Q: What is the target, and where does the binder sit?

A: The target is a bacterial phenylacetate-CoA ligase, possibly just one domain of it. The site combines the start of the chain with nearby loops, strands and helical residues.

Q: Here is the target sequence: MFVDPEQIAEISRKHPGLGRLRLVVDWVNQADVMTLKVEAPQPSPDLEKAMTDTIRTVCKVGGKVEFASVGALPNDGKVIDDVRKYT

And here is the starting binder, a nanobody: QVQLVESGGGLVQAGGSLRLSCAASRRIDNLVAMAWFRQAPGKEREFVAKIYWDDGSTTYGDSVKGRFTISRDNAEYLVYLQMDSLKPEDTAVYYCAAMELPSPDDPDKWRTYWGQGTQVTVSS

Predicted structure:
């Protein structure tokens, strides 16, 4: 995965007050898809747009933001979960 | 479709050096970055190094910092990995990767291309 954990940490620093972040990279409909899952106490469309813009700035490519309840993301130590099949 | 072809792998003694090369089969418009990854038997693929194509900035995995150097030939779409002070732990298949953003107006539609890999074996 071209995005590294320090880039995820930078996104977190630019949007304080959130829970865990988890980047999921998948292969869907013959395209790479990057989704940043975000534990947010108060999700909103404004926060979604702001974080989407931050992903583009920090990672130099676009991704989607999905909000989750605080505590909802897996507590397994992974910040980046690349689930693509390489064949 | 872009094909990436790695070369320069081989057998080397610990403390030695190798230089890997990766060539793209055609020009890659809107190339964001090129990178090296490696995979040892029974392990997950591990990030080694990347170079951003716009400004040449580089990032390295912790296990190779100070020993490996990524570089590029911008005009020829070539990327290199100079591997110095090699250890048996560096034994792996090394993969070249490229990240393209084919349409800058749609930043969500990026692509990753992978090479077939080149074997590096470091004997003790």
């Amino acid at each position: 995965m071209f995005v590294d954990p320090e880039q995820i940490a930078e996104i977190s620093r630019k949007h304080p007050g959130l829970g865990r972040l988890r980047l999921v990279v998948d292969w869907v409909n013959q395209a790479d898809v990057m989704t940043l899952k975000v534990e947010a106490p108060q999700p909103s469309p404004d926060l979604e747009k702001a974080m989407t813009d931050t992903i583009r700035t920090v990672c130099k490519v676009g991704g989607k933001v999905e909000f989750a309840s605080v505590g909802a993301l897996p507590n397994d130590g992974k910040v980046i979960d690349d689930v693509r099949k390489y064949t | 479709q872009v094909q990436l072809v790695e070369s320069g792998g081989g057998l080397v003694q610990a403390g030695g050096s190798l230089r890997l090369s990766c060539a793209a089969s055609r020009r890659i418009d809107n190339l964001v970055a090129m990178a090296w990854f490696r995979q040892a038997p029974g392990k997950e693929r591990e990030f080694v190094a990347k170079i951003y194509w716009d400004d040449g900035s580089t990032t390295y995995g912790d296990s190779v910092k100070g020993r490996f150097t990524i570089s590029r030939d911008n005009a020829e779409y070539l990327v290199y990995l100079q591997m110095d002070s090699l250890k048996p732990e560096d034994t792996a298949v090394y993969y070249c990767a490229a990240m393209e953003l084919p349409s800058p107006d749609d930043p969500d539609k990026w692509r990753t291309y992978w090479g077939q890999g080149t074997q590096v074996t470091v004997s003790s």

How should I read the results?

A: All structures and outcomes here come from modelling, with no experimental test behind them. Numbering runs sequentially along each chain, without an antibody scheme. Each design is compared with the parent sequence, meaning the best so far.

Q: Judge the A97E design: does binding to the target drop?

A: Yes, it is predicted to drop. The binder's Ala97, in CDR3, rests against the target's Phe2, and with glutamate the model finds no convincing complex. A larger, charged group probably fits badly beside that aromatic ring.

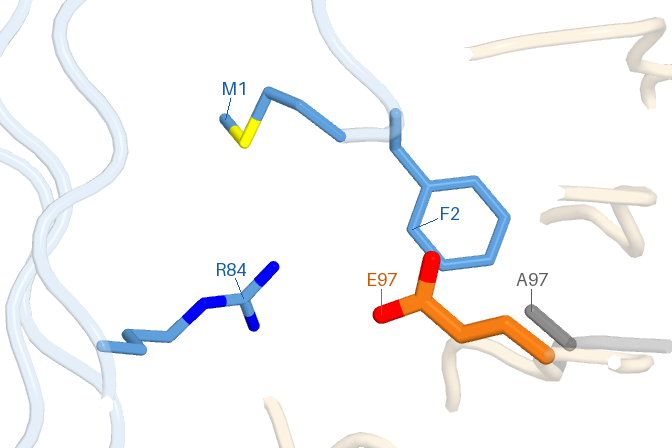
A97E near target Met1, Phe2 and Arg84, with the old side chain gray, the new one orange and target residues blue. Here and below, any dashes link polar atoms that lie close in one sampled model; the text goes by what most predictions agree on, which may be fewer bonds.

Q: What is the net effect of D54Y?

A: A predicted loss in binding. Asp54, in the binder's CDR2, forms a salt bridge with target Lys60. Tyrosine cannot supply that negative charge, which may be why no reliable binding arrangement emerges.

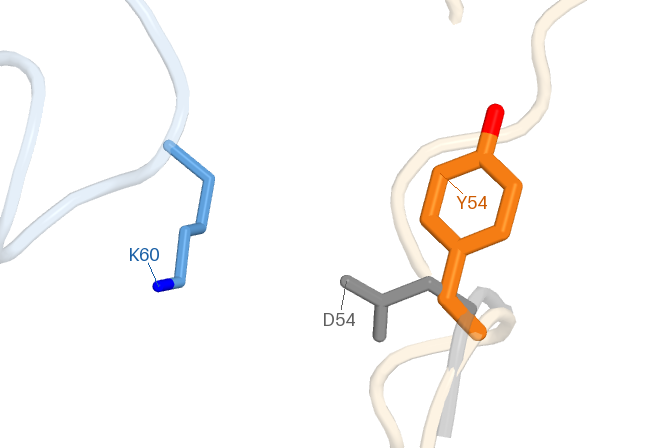
D54Y beside target Lys60.

Q: Following Y52F, how does the binder compare with the parent sequence?

A: It is expected to bind worse. Its CDR2 residue Tyr52 hydrogen-bonds to target Gln7 and lies against Lys60. Phenylalanine keeps the ring, yet the complex becomes uncertain, suggesting that the hydroxyl matters.

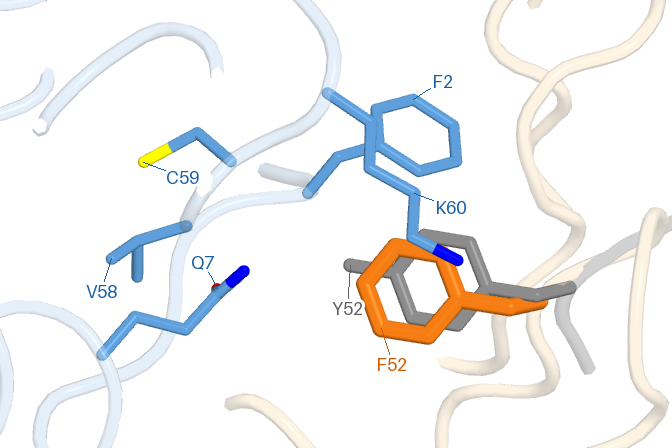
Y52F with target Phe2, Gln7 and Lys60.

Q: Does D108W enhance binding?

A: No, predicted binding is essentially unaltered, so the parent sequence stays. In CDR3, Asp108 touches target Gly62 and hydrogen-bonds to the Gly63 backbone; tryptophan leans on both glycines without that bond.

Elsewhere, binder Asp55 gains a salt bridge to target Lys60, binder Trp110 trades a hydrogen bond to Gly62 for a backbone pairing with target Asp32, and binder Trp114 leaves target Tyr86. These shifts may cancel out.

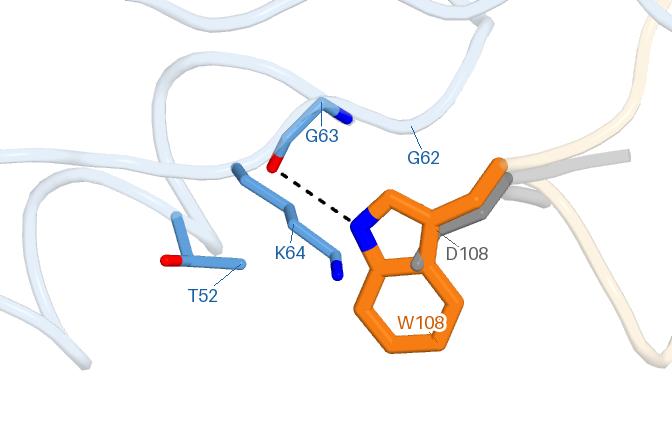
D108W beside target Gly62 and Gly63.

Q: Judge Y52R: does binding drop?

A: Yes, the prediction is weaker binding, with no dependable placement of the binder. Arginine can donate hydrogen bonds, but it replaces the ring against target Lys60 with a like charge, probably a poor exchange.

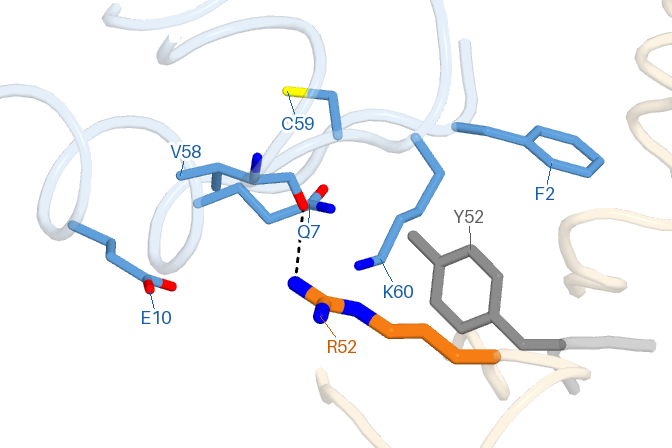
Y52R with target Gln7, Glu10 and Lys60.

Q: What is the net effect of D108T with R111N?

A: A predicted gain, making this the parent sequence. Binder Thr108 keeps contact with target Gly62 but gives up the bond to Gly63. Also in CDR3, Arg111 only grazed target Asp32, and Asn111 brushes Gln30, Ala31 and Asp32. Binder Lys109 now meets target Ala31.

The shifts at binder Asp55, Trp110 and Trp114 seen with D108W recur, so they alone seem unlikely to explain the gain. Neither substitution can be credited separately.

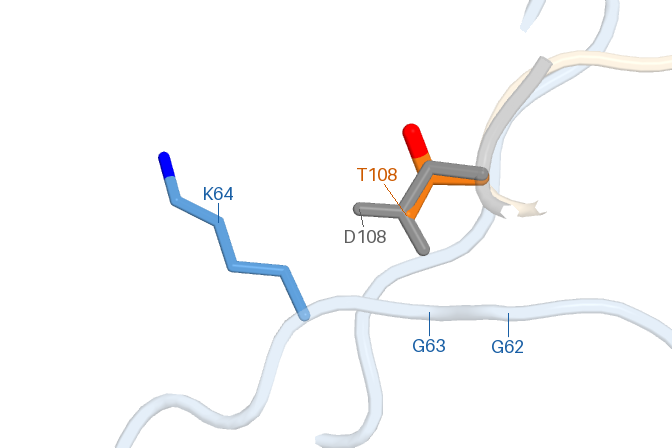
D108T beside target Gly62, Gly63 and Lys64.

Q: Following Y52T and W110Y together, how does the binder compare?

A: It is predicted to bind far worse, and no credible complex appears. Threonine is probably too short to replace Tyr52 at target Gln7 and Lys60. In CDR3, Trp110 covers target Val25, Asp32, Val33, Met34 and Val61, a largely hydrophobic patch that tyrosine may fill less well. Either substitution, or both, could be responsible.

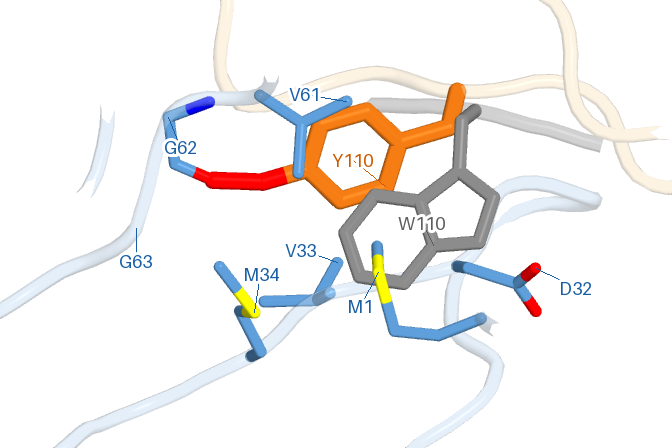
W110Y among target Asp32, Val33, Met34 and Val61.

Q: Does K109R enhance binding?

A: Yes, modelled binding improves, and the substitution joins the parent sequence. The binder's Lys109 lay against target Ala31. Arginine keeps that contact and adds hydrogen bonds to the backbone of Val28 and Asn29. Its guanidinium group, with several donors, seems well suited to this turn in the target.

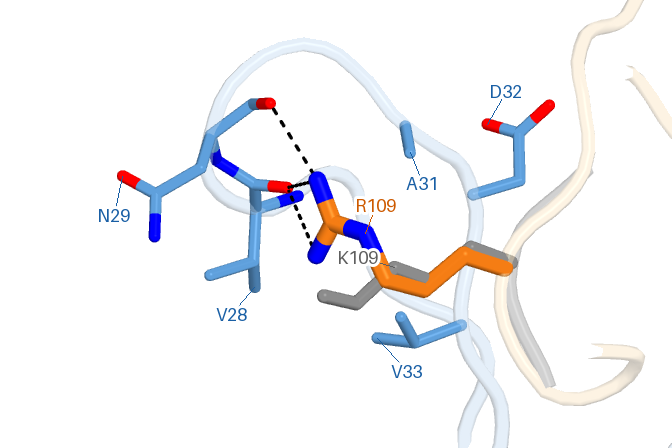
K109R near target Val28, Asn29 and Ala31.

Q: Judge L101F: does binding drop?

A: Yes, the predicted drop is steep. Leu101, in the binder's CDR3, sits against target Val61. Phenylalanine is also hydrophobic, but leaves the complex poorly defined, perhaps because its rigid ring does not fit.

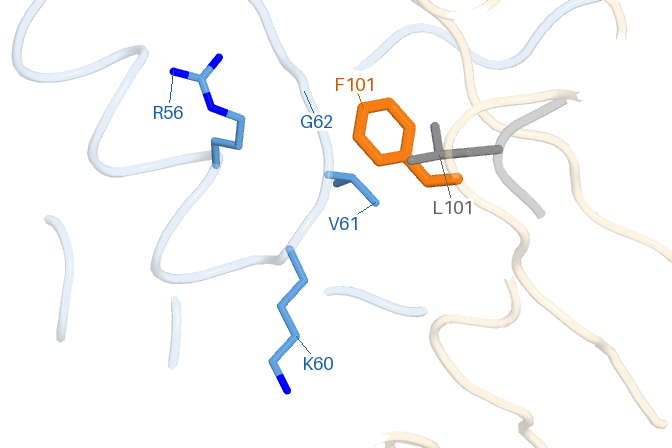
L101F near target Lys60, Val61 and Gly62.

Q: What is the net effect of R109P with N111R?

A: A large predicted loss, with no trustworthy arrangement of the chains. Proline cannot reproduce Arg109's bonds to target Val28 and Asn29, and it constrains the loop. Asn111 only skims the target and reverts to its starting residue, so proline is the likelier cause, though the pair does not separate them.

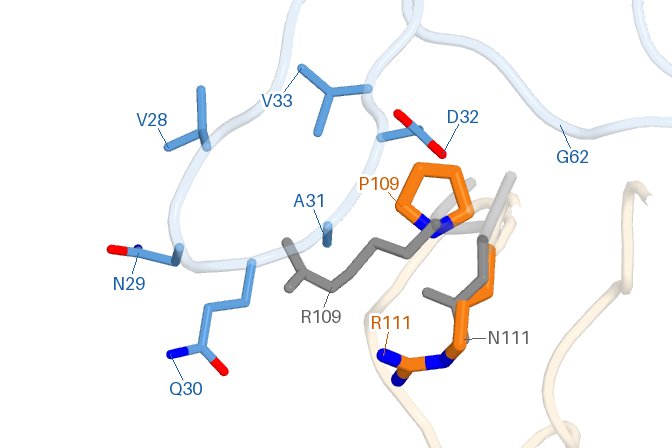
R109P and N111R near target Val28, Asn29, Ala31 and Asp32.

Q: Following L101W, how does the binder compare?

A: It is expected to bind far worse. Tryptophan replaces the leucine against target Val61 and, like phenylalanine, yields no settled complex. This suggests little room for aromatic bulk.

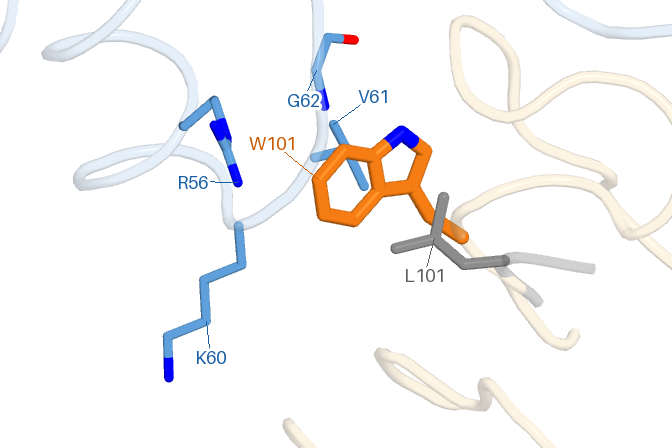
L101W near target Lys60, Val61 and Gly62.

Q: Does L101M with P107R enhance binding?

A: No, it reduces predicted binding. Flexible Met101 still touches target Val61. In CDR3, Arg107 retains proline's contact with target Arg56 and backbone bond to Gly62, but brings a positive charge close to Arg56.

Binder Val32 and Asp54 also lose packing against target Val61 and Lys60, respectively, despite a new salt bridge from binder Glu44 to target Lys78 and a hydrogen bond from binder Trp110 to target Asp32. Repulsion is plausible, but neither substitution is isolated.

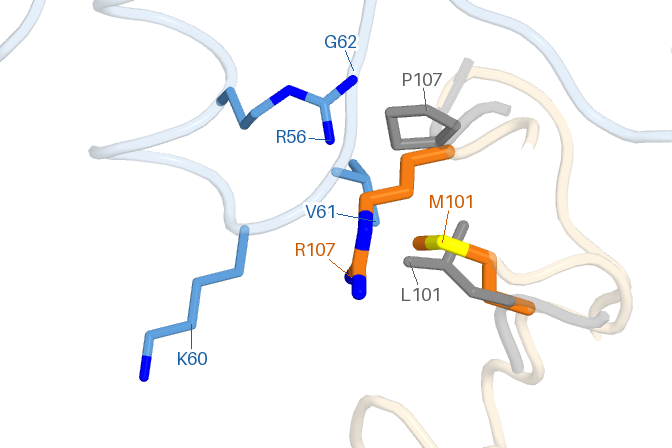
L101M and P107R with target Arg56, Val61 and Gly62.

Q: Judge R109L: does binding drop?

A: Yes, sharply in the prediction, and the binder's placement becomes unclear. Leucine might pack against target Ala31, but its side chain has neither arginine's charge nor its donors for the Val28 and Asn29 backbone. Hydrophobic contact alone seems insufficient.

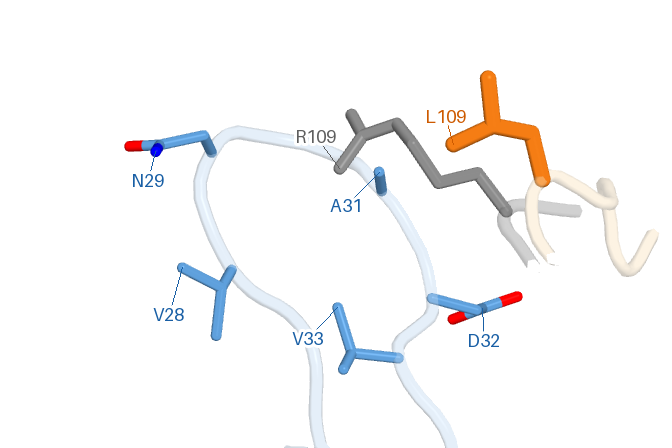
R109L near target Val28, Asn29 and Ala31.

Q: What is the net effect of T59N?

A: No appreciable predicted effect, and the parent sequence stands. Binder Thr59, in CDR2, touches and hydrogen-bonds to target Asp4, whereas asparagine only brushes Asp4 and Glu6. That bond appears dispensable.

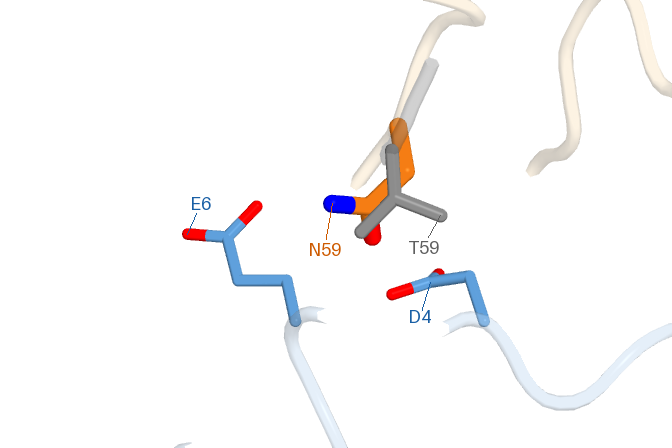
T59N beside target Asp4 and Glu6.

Q: Following A33G, how does the binder compare?

A: It is predicted to bind comparably, so alanine stays. Removing this CDR1 methyl group leaves little contact with target Phe2. Binder Ala97 also loses touch with that ring, while binder Tyr52 gains it, possibly compensating.

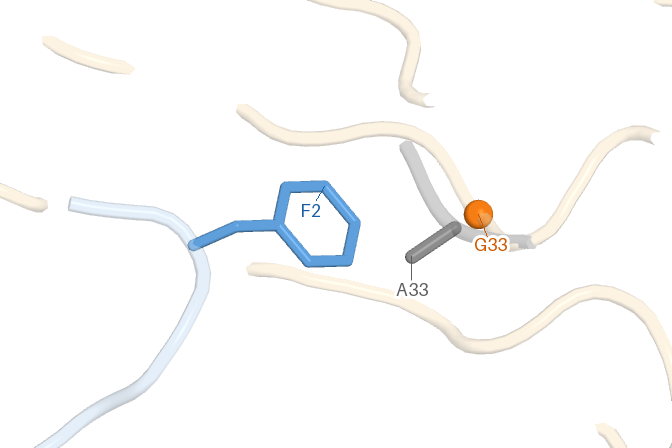
A33G beside target Phe2.

Q: Does P102L enhance binding?

A: Yes, predicted binding rises, and this becomes the parent sequence. Pro102, in CDR3, has no consistent target contact, whereas leucine reaches target Ala31. Binder Leu101 loses its contact with target Val61, and binder Arg109 its bond to Val28. The new hydrophobic contact, or a loop freed from proline, may outweigh those losses.

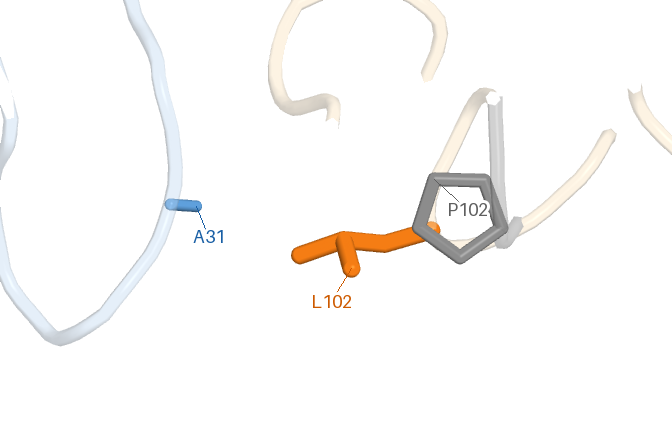
P102L beside target Ala31.

Q: Judge R109S: does binding drop?

A: Yes, heavily, according to the model. Arginine bonds to the target's Asn29 backbone and rests on Ala31; serine merely grazes Ala31, Asp32 and Val33. Binder Pro107 gains packing on target Gly62, apparently too little to compensate. Together with leucine, this suggests the position needs both reach and polarity.

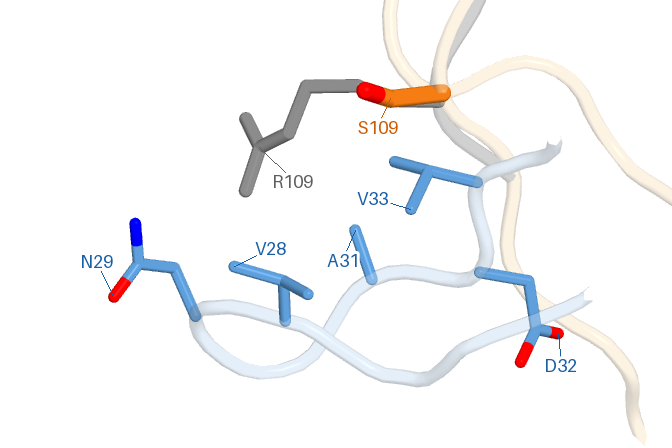
R109S near target Asn29, Ala31, Asp32 and Val33.

Q: What is the net effect of S57G?

A: Essentially none is predicted, so it is not carried forward. Binder Ser57, in CDR2, hardly reaches target Lys60, and glycine makes no lasting contact. Binder Thr112 also loses its hydrogen bond to target Arg84, without evident cost.

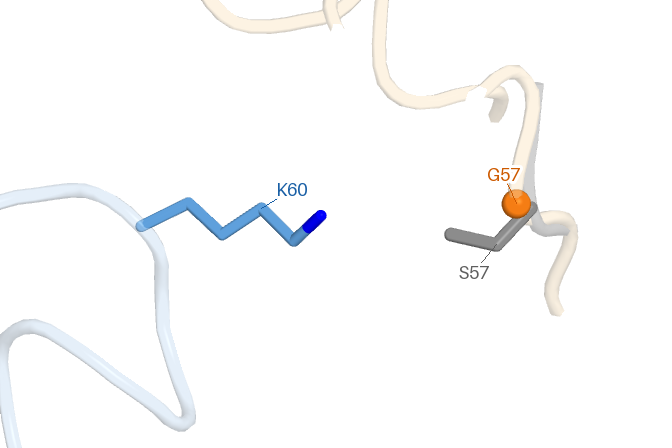
S57G near target Lys60.

Q: Which design is best overall?

A: The one carrying P102L, D108T, K109R and R111N, all in CDR3. It is predicted to bind far better than the start, though confidence in its modelled interface is only moderate.

Its sequence is: QVQLVESGGGLVQAGGSLRLSCAASRRIDNLVAMAWFRQAPGKEREFVAKIYWDDGSTTYGDSVKGRFTISRDNAEYLVYLQMDSLKPEDTAVYYCAAMELLSPDDPTRWNTYWGQGTQVTVSS

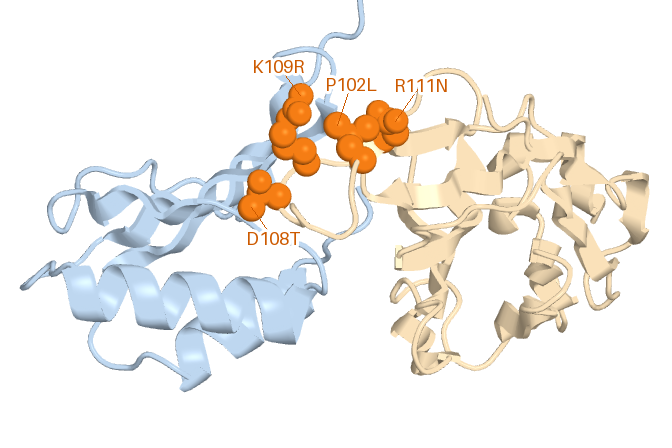
The final complex, with the target pale blue, the binder pale orange and side chains that differ from the start as orange spheres.

Q: What does this target want from a binder?

A: The predictions favor nonpolar residues around target Phe2, supplied by binder Ala33, Ala35, Ala97 and Met99. Target Asp4, Gln7 and Lys60 call for polar partners: Lys50 for the first two, Tyr52 with its hydroxyl for Gln7, and acidic Asp54 and Asp55 for Lys60.

In CDR3, they favor long, hydrogen-bonding arginine at 109 for the target's Asn29 backbone, and leucine at 102 against Ala31. Binder Trp110 covers the patch around target Met34 and Val61, although it is never changed alone. Thr108 and Asn111 are supported as a pair.

They argue against glutamate at binder position 97, replacing Tyr52 or Asp54, aromatic rings at 101, and short or purely hydrophobic side chains at 109. More tentatively, they disfavor positive charge at 107, next to the target's Arg56.